# Minibinder changes at an interface with a RusA family endodeoxyribonuclease

The target was a RusA family crossover junction endodeoxyribonuclease from Pseudomonadota.

Target sequence: MAKLVEFLMPRMPVSHQCKNKVNKKEWMEYVSSEGVVAWNGQAVITDKKLKFLMVYLADFSMPGDINNFVKPVQDALNEKIYSDDVLIKDVSAHMRFLNEPNDPAGLPDMLGKAIIDGNPCVYVAIYDSIELSEVV

Starting binder: MTREEVREALKRIIEENPEDLDEDFLEALDRKIDAGVDSGEPSPYEELVDALWEFVKRVGNVEIFIELRSIIRPLKRAARQQ

In silico complex, binder last:
Amino acid sequence: MAKLVEFLMPRMPVSHQCKNKVNKKEWMEYVSSEGVVAWNGQAVITDKKLKFLMVYLADFSMPGDINNFVKPVQDALNEKIYSDDVLIKDVSAHMRFLNEPNDPAGLPDMLGKAIIDGNPCVYVAIYDSIELSEVV
Amino acid sequence: MTREEVREALKRIIEENPEDLDEDFLEALDRKIDAGVDSGEPSPYEELVDALWEFVKRVGNVEIFIELRSIIRPLKRAARQQ
Repeated sequence: MAKLVEFLMPRMPVSHQCKNKVNKKEWMEYVSSEGVVAWNGQAVITDKKLKFLMVYLADFSMPGDINNFVKPVQDALNEKIYSDDVLIKDVSAHMRFLNEPNDPAGLPDMLGKAIIDGNPCVYVAIYDSIELSEVV
Repeated sequence: MTREEVREALKRIIEENPEDLDEDFLEALDRKIDAGVDSGEPSPYEELVDALWEFVKRVGNVEIFIELRSIIRPLKRAARQQ
């Protein structure tokens, strides 16, 4: 399973259910901009299945349901990394508190550094899709 | 916490963790800690975070993240306010 791209955004995400449309738009524009930088001029993916992985490292304040933070990020990357988030067939979404113990083994460098830095952040990685037999 | 107190706390954590680290790595880490603690510029703070992450990877102790954040938080605020 090849990691196609990864990036980390040191900001609190905005929930899909957020009523402030300006905040949601600004968050999605930021995600889009960061995704474009990370994709680094590669052709937009149009015709293969993808796995979307997200980690939200939250501060002490309860951030809500992780499911509500995934969709705006996926939507913000449409036409930037992939043509349509319909290509995403696997989703792995994780919420952790910055103040809880986390095993450093196997963490991407940018995520480990973010844990040390201690700001709320969102980590995104996109892979080729995995076989169903590897999921279950 | 003053910068000197932060420096001492970081060095104690490094010295007290039971791990098999070579002396060259520890000396390089000490230099980055001193530079990050003494600097008011963002780049030396980022280099400190990089070095501490390398240290955490070698030690493998899950609780050290919490200690490191509480110790370096004052340096982070000072670096950002400049």

All structures and binding outcomes described here were predicted by computation, not measured.

## Helix 3 and its neighbors on helix 4

In round 1, aspartate in place of binder Trp53, with leucine in place of Phe65, was predicted to strongly disfavor binding relative to the starting design, which remained the template. Trp53, on helix 3, had rested against target Pro104, Leu107, Asp109, Gly112, Lys113 and Ile116 and hydrogen-bonded to Asp109. Phe65, on helix 4, had covered target Asn102, Pro104, Ile115 and Ile116. The variant could not be placed reliably. A small acid probably suited this largely nonpolar patch poorly, although the two changes were not separated.

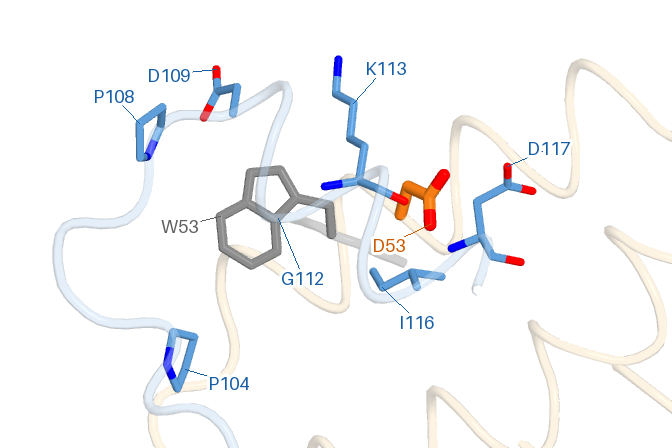
Aspartate (orange) in place of Trp53 (gray), overlaid on the template's pose, with target residues including Pro104, Asp109 and Ile116 in blue. Only one of the repeated predictions is pictured each time, with dashes for its possible hydrogen bonds; some don't hold up in repeat predictions, and the text doesn't count them.

Round 2 put phenylalanine in place of binder Trp53 and serine in place of Val62, which loosened predicted binding greatly. Val62, on helix 4, had touched the target loop at Pro101, Asn102 and Asp103. No dependable complex emerged. Both changes reduced nonpolar surface, and phenylalanine could not donate tryptophan's hydrogen bond, so either may have contributed.

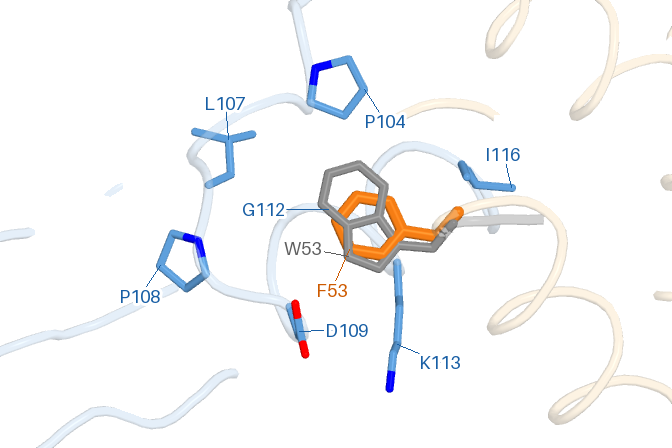
Phenylalanine in place of Trp53, with target Pro104, Leu107, Asp109 and Ile116.

With valine in place of binder Asp50 in round 3, the interface was expected to become weaker. This helix 3 aspartate had lain against target Lys113 and formed a salt bridge with it. The variant's position was uncertain, but loss of the charge pair was a likely cause.

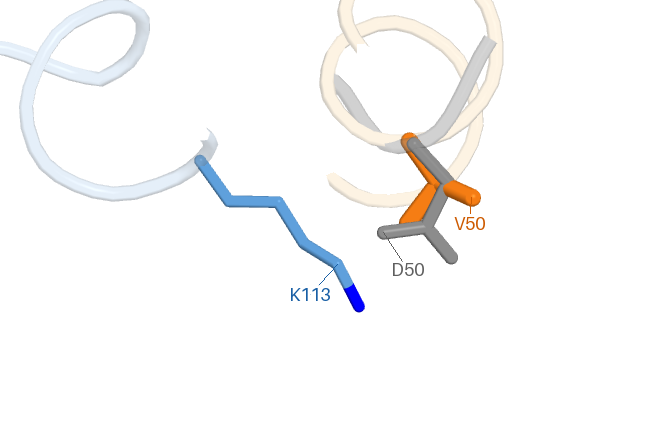
Valine in place of Asp50, beside target Lys113.

Taken on its own in round 4, glutamine in place of binder Tyr45 appeared binding-neutral in the model. This helix 3 position lost its hydrogen bond to target Asp117, and binder Lys76 lost those to the Asp117 backbone and target Asn119. New contacts may have compensated: binder Arg69 met target Asn99, and binder Arg73 formed a salt bridge with target Asp59. The change was not kept.

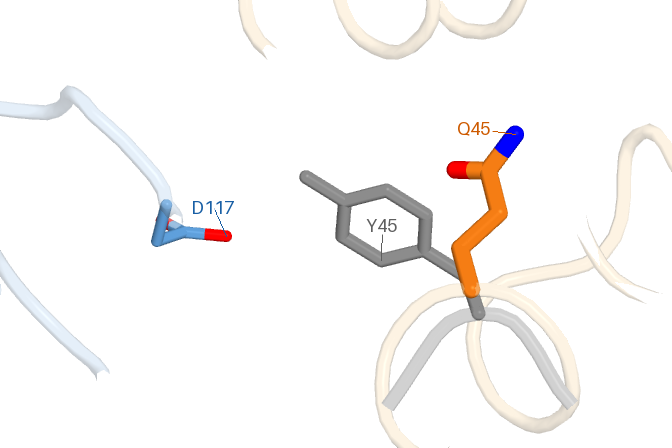
Glutamine in place of Tyr45, with target Asp117.

Built into the template in round 5, leucine in place of Trp53 and isoleucine in place of Val62 loosened predicted binding. The variant had no well-defined placement. Both side chains remained hydrophobic, which suggested that shape, or the hydrogen bond to target Asp109, mattered as well.

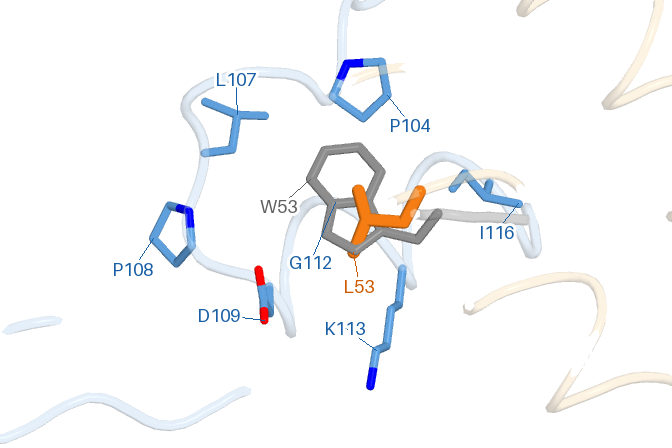
Leucine in place of Trp53, with target Pro104, Asp109, Lys113 and Ile116.

## The target's loops and the patch around Pro104

With methionine in place of binder Arg69 and glutamate in place of Lys76 in round 6, the modeled interface became far weaker. From helix 4, Arg69 had hydrogen-bonded to the backbone of target Leu98 and leaned on Leu98, Ile116 and Gly118. Lys76 had donated hydrogen bonds to the target's Asp117 backbone and Asn119. Neither replacement could act as such a donor, and glutamate may have repelled Asp117, though the complex was too uncertain to show this.

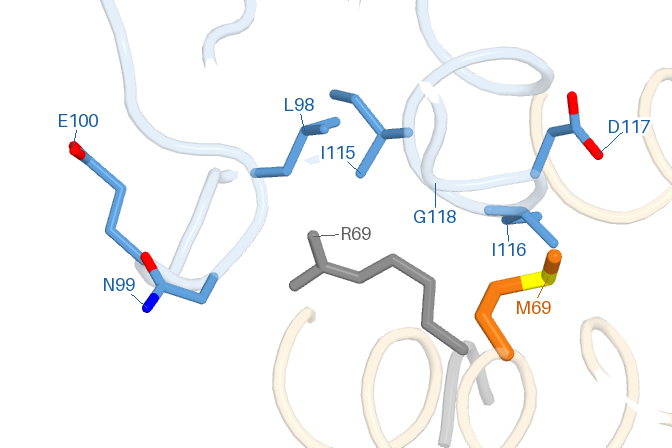
Methionine in place of Arg69, overlaid on the template's pose near target Leu98, Ile116 and Gly118.

In round 7, asparagine in place of binder Trp53 and proline in place of Val56 were together predicted to disfavor binding strongly. Both original residues had contacted target Pro104, and the variant found no convincing position. Asparagine offered little nonpolar surface, while proline may have distorted helix 3.

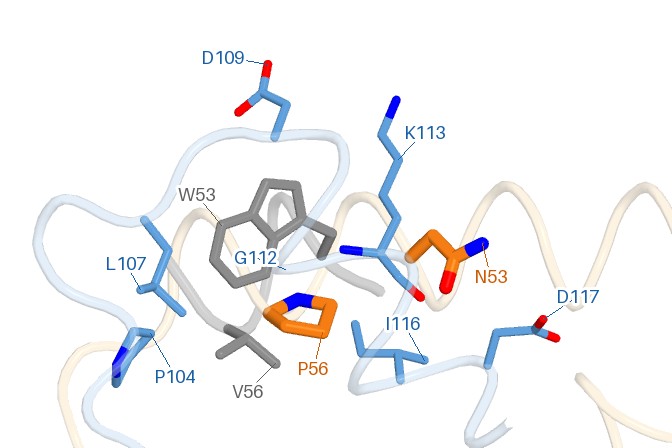
Asparagine in place of Trp53 and proline in place of Val56, overlaid on the template's pose near target Pro104, Asp109 and Ile116.

Introduced in round 8, methionine in place of binder Phe65 tightened predicted binding greatly. Methionine kept the contacts with target Pro104, Ile115 and Ile116 but not Asn102, and binder Ile72 eased away from Ile116. These losses did not explain the gain; a flexible chain may simply have fitted the patch better than a rigid ring. This variant became the template.

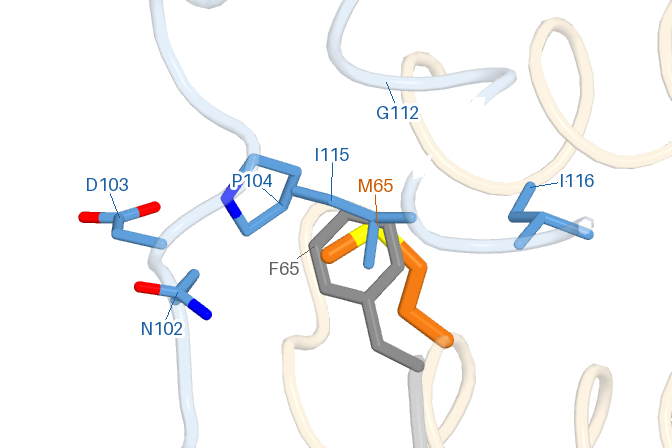
Methionine in place of Phe65, with target Asn102, Pro104, Ile115 and Ile116.

## Target Asp117 and the periphery

With phenylalanine in place of binder Tyr45 and alanine in place of Arg80 in round 9, the interface was expected to become far weaker. Target Asp117 lost both its hydrogen bond from Tyr45 and its salt bridge with Arg80 of helix 4, while binder Arg69 left target Leu98. Because round 4 had tolerated loss of the tyrosine bond, that loss alone seemed an insufficient explanation.

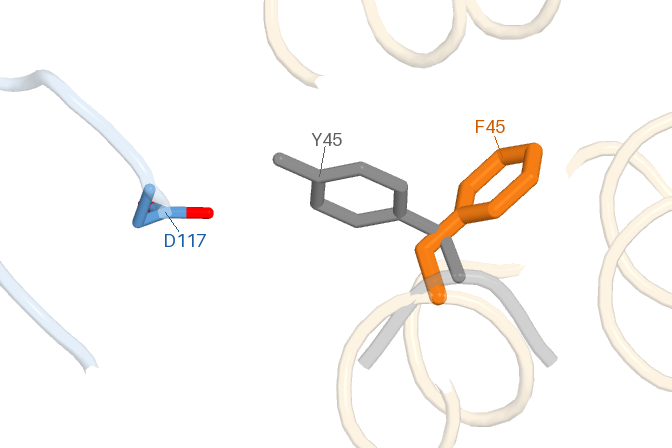
Phenylalanine in place of Tyr45, with target Asp117.

In round 10, alanines in place of binder Ser43 and Pro74 were together predicted to favor binding. Neither position held a lasting target contact before or after. Elsewhere, binder Leu52 reached target Ile116, and binder Lys76 replaced Arg80 as the salt-bridge partner of target Asp117. Binder Arg69 lost contact with target Ile116 and a hydrogen bond to the Ile115 backbone. Alanine favors helices, so the benefit may have come indirectly from steadier helices 3 and 4. Both changes entered the template.

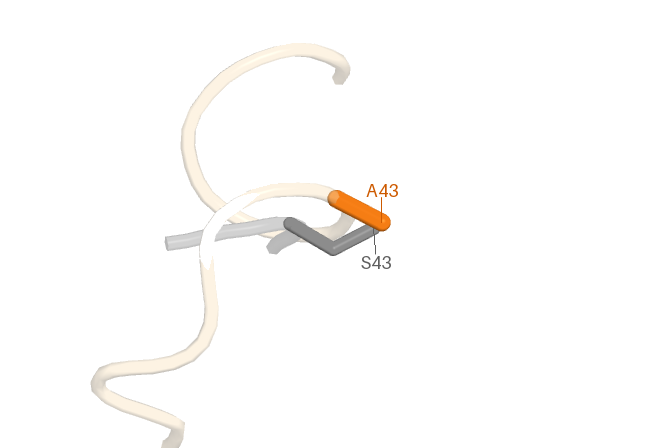
Alanine in place of Ser43, with no target residue near enough to be drawn.

Round 11 put histidine in place of binder Arg69 and leucine in place of Lys76, which loosened predicted binding. Histidine retained the contacts with target Leu98, Asn99 and Gly118 and added a hydrogen bond to the Ile115 backbone, while binder Tyr45 settled against target Asp117. Leucine, however, only grazed Asp117, giving up lysine's salt bridge and hydrogen bonds. That loss was the likelier cause, although it was not tested alone.

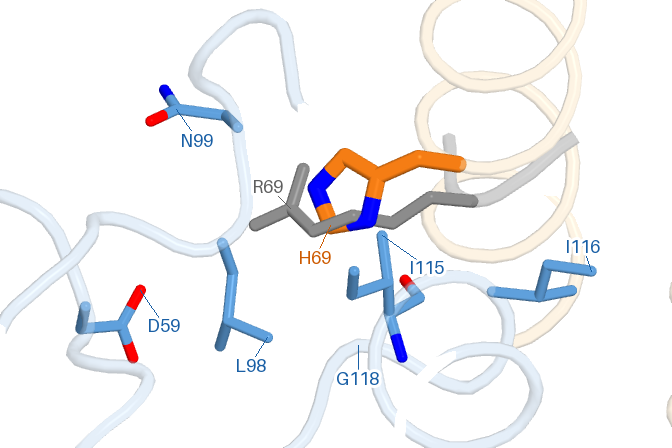
Histidine in place of Arg69, with target Leu98, Asn99, Ile115 and Gly118.

With valine in place of binder Ile72 in round 12, the modeled interface became neither appreciably stronger nor weaker. This helix 4 isoleucine had only brushed target Ile116 and Asp117. Valine sat against Ile116, and binder Tyr45 against Asp117, but these adjustments apparently mattered little. The template kept Ile72.

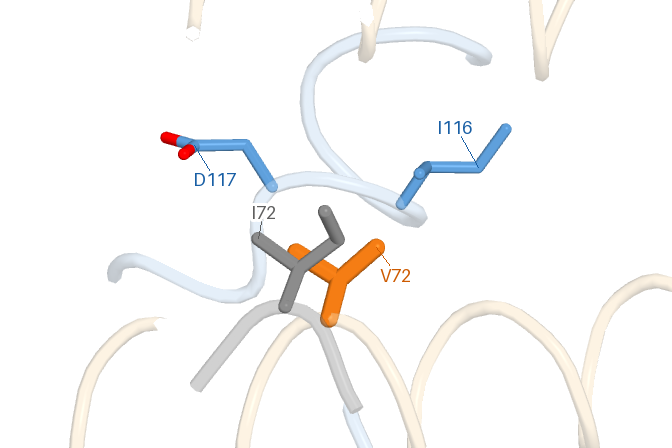
Valine in place of Ile72, with target Ile116 and Asp117.

In round 13, glutamate in place of binder Ile72 and glutamine in place of Lys76 were predicted to disfavor binding strongly. No trustworthy arrangement was obtained. The pair added a negative charge near target Ile116 and Asp117 while removing a positive one, probably a poor match for that nonpolar and acidic surface.

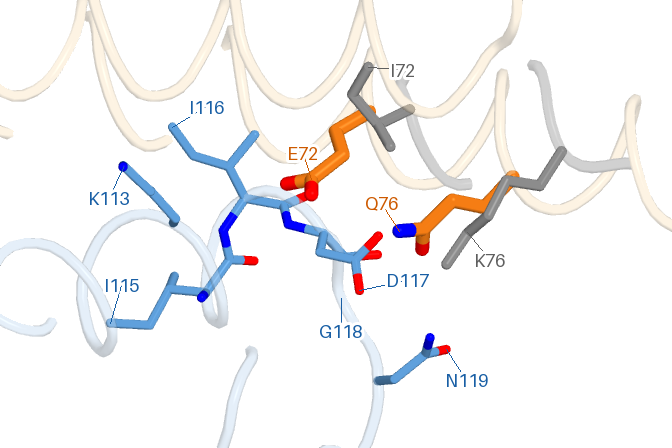
Glutamine in place of Lys76 and glutamate in place of Ile72, overlaid on the template's pose near target Ile116, Asp117 and Asn119.

## The target's helical face at Asp109, Lys113 and Ile116

Engineered into the template in round 14, tyrosine in place of Trp53 loosened predicted binding greatly. The binder could no longer be positioned with confidence. This single change isolated position 53: even an aromatic hydrogen-bond donor did not substitute, presumably because tryptophan's larger ring system could cover the target from Pro104 to Ile116 while bonding to Asp109.

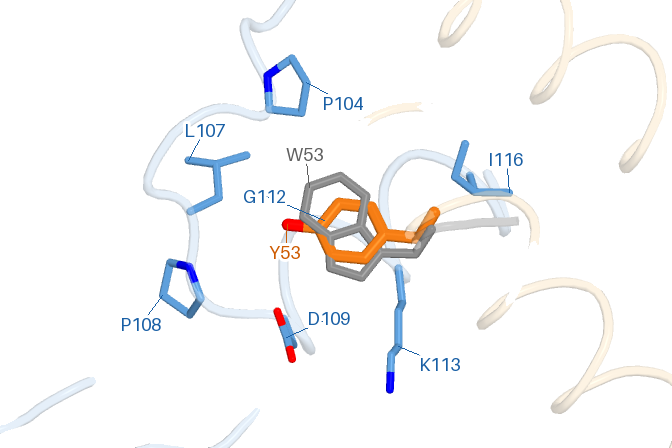
Tyrosine in place of Trp53, with target Pro104, Asp109, Gly112 and Ile116.

With phenylalanine in place of binder Tyr45 and tyrosine in place of Lys57 in round 15, the interface was expected to become far weaker. On helix 3, Tyr45 had hydrogen-bonded to target Asp117, and Lys57 had formed a salt bridge with target Asp109. The new contacts were unresolved, but removing polar anchors at both ends of the target helix plausibly explained the decline.

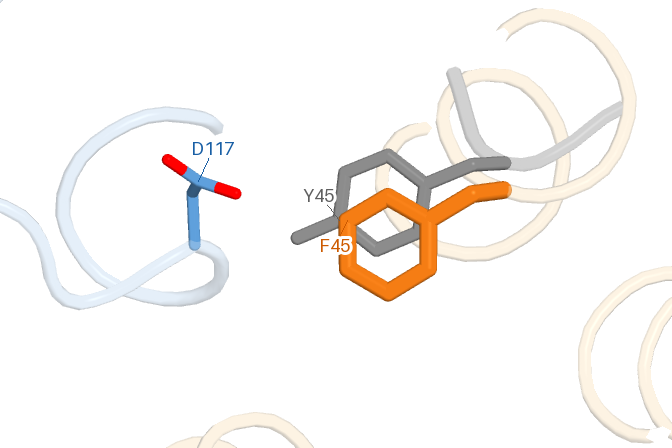
Phenylalanine in place of Tyr45, shown with target Asp117.

Taken together in round 16, isoleucine in place of binder Val49 and phenylalanine in place of Leu68 were predicted to favor binding. On helix 3, Val49 had touched target Lys113 and Ile116, whereas isoleucine touched only Lys113. On helix 4, Leu68 had made no persistent contact, but phenylalanine reached Ile116. The larger side chains may have filled the space around these residues better, though neither could be credited alone. Both were kept.

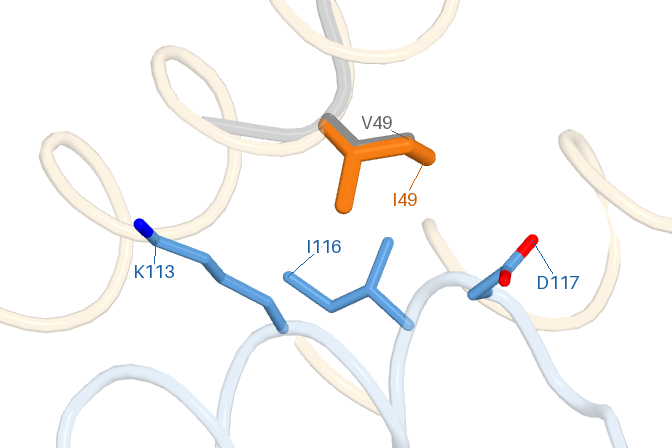
Isoleucine in place of Val49, with target Lys113, Ile116 and Asp117.

## The interface as a whole

The best design came from round 16 and was predicted to bind far better than the start, with a confidently modeled interface. Its new residues were Ala43, Ile49, Met65, Phe68 and Ala74.

Final binder: MTREEVREALKRIIEENPEDLDEDFLEALDRKIDAGVDSGEPAPYEELIDALWEFVKRVGNVEIMIEFRSIIRALKRAARQQ

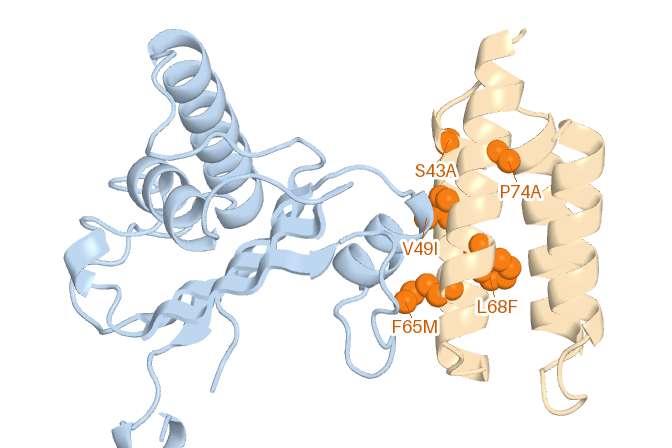
The final complex, with the target pale blue, the binder pale orange and side chains that differ from the start as orange spheres.

The predictions favored a closely fitted nonpolar center over target Pro104, Ile115 and Ile116. On the binder, this meant tryptophan at 53, methionine rather than phenylalanine at 65, and the pairing of Ile49 with Phe68. Away from the contact surface, alanines at 43 and 74 helped as a pair.

Around that center, the predictions favored complementary charges: binder Asp50 against target Lys113 and, on evidence from paired changes only, binder Lys57 against target Asp109 and binder Lys76 against target Asp117. Binder Val62 and Arg69 lay along the target's loops but were never changed alone. Glutamine at 45 and valine at 72 were tolerated.

The predictions argued against replacing Trp53, breaking those charge pairs, or bringing acidic side chains near target Asp117. Proline at binder position 56 and phenylalanine at 45 also warranted caution, although each was tried only alongside another change.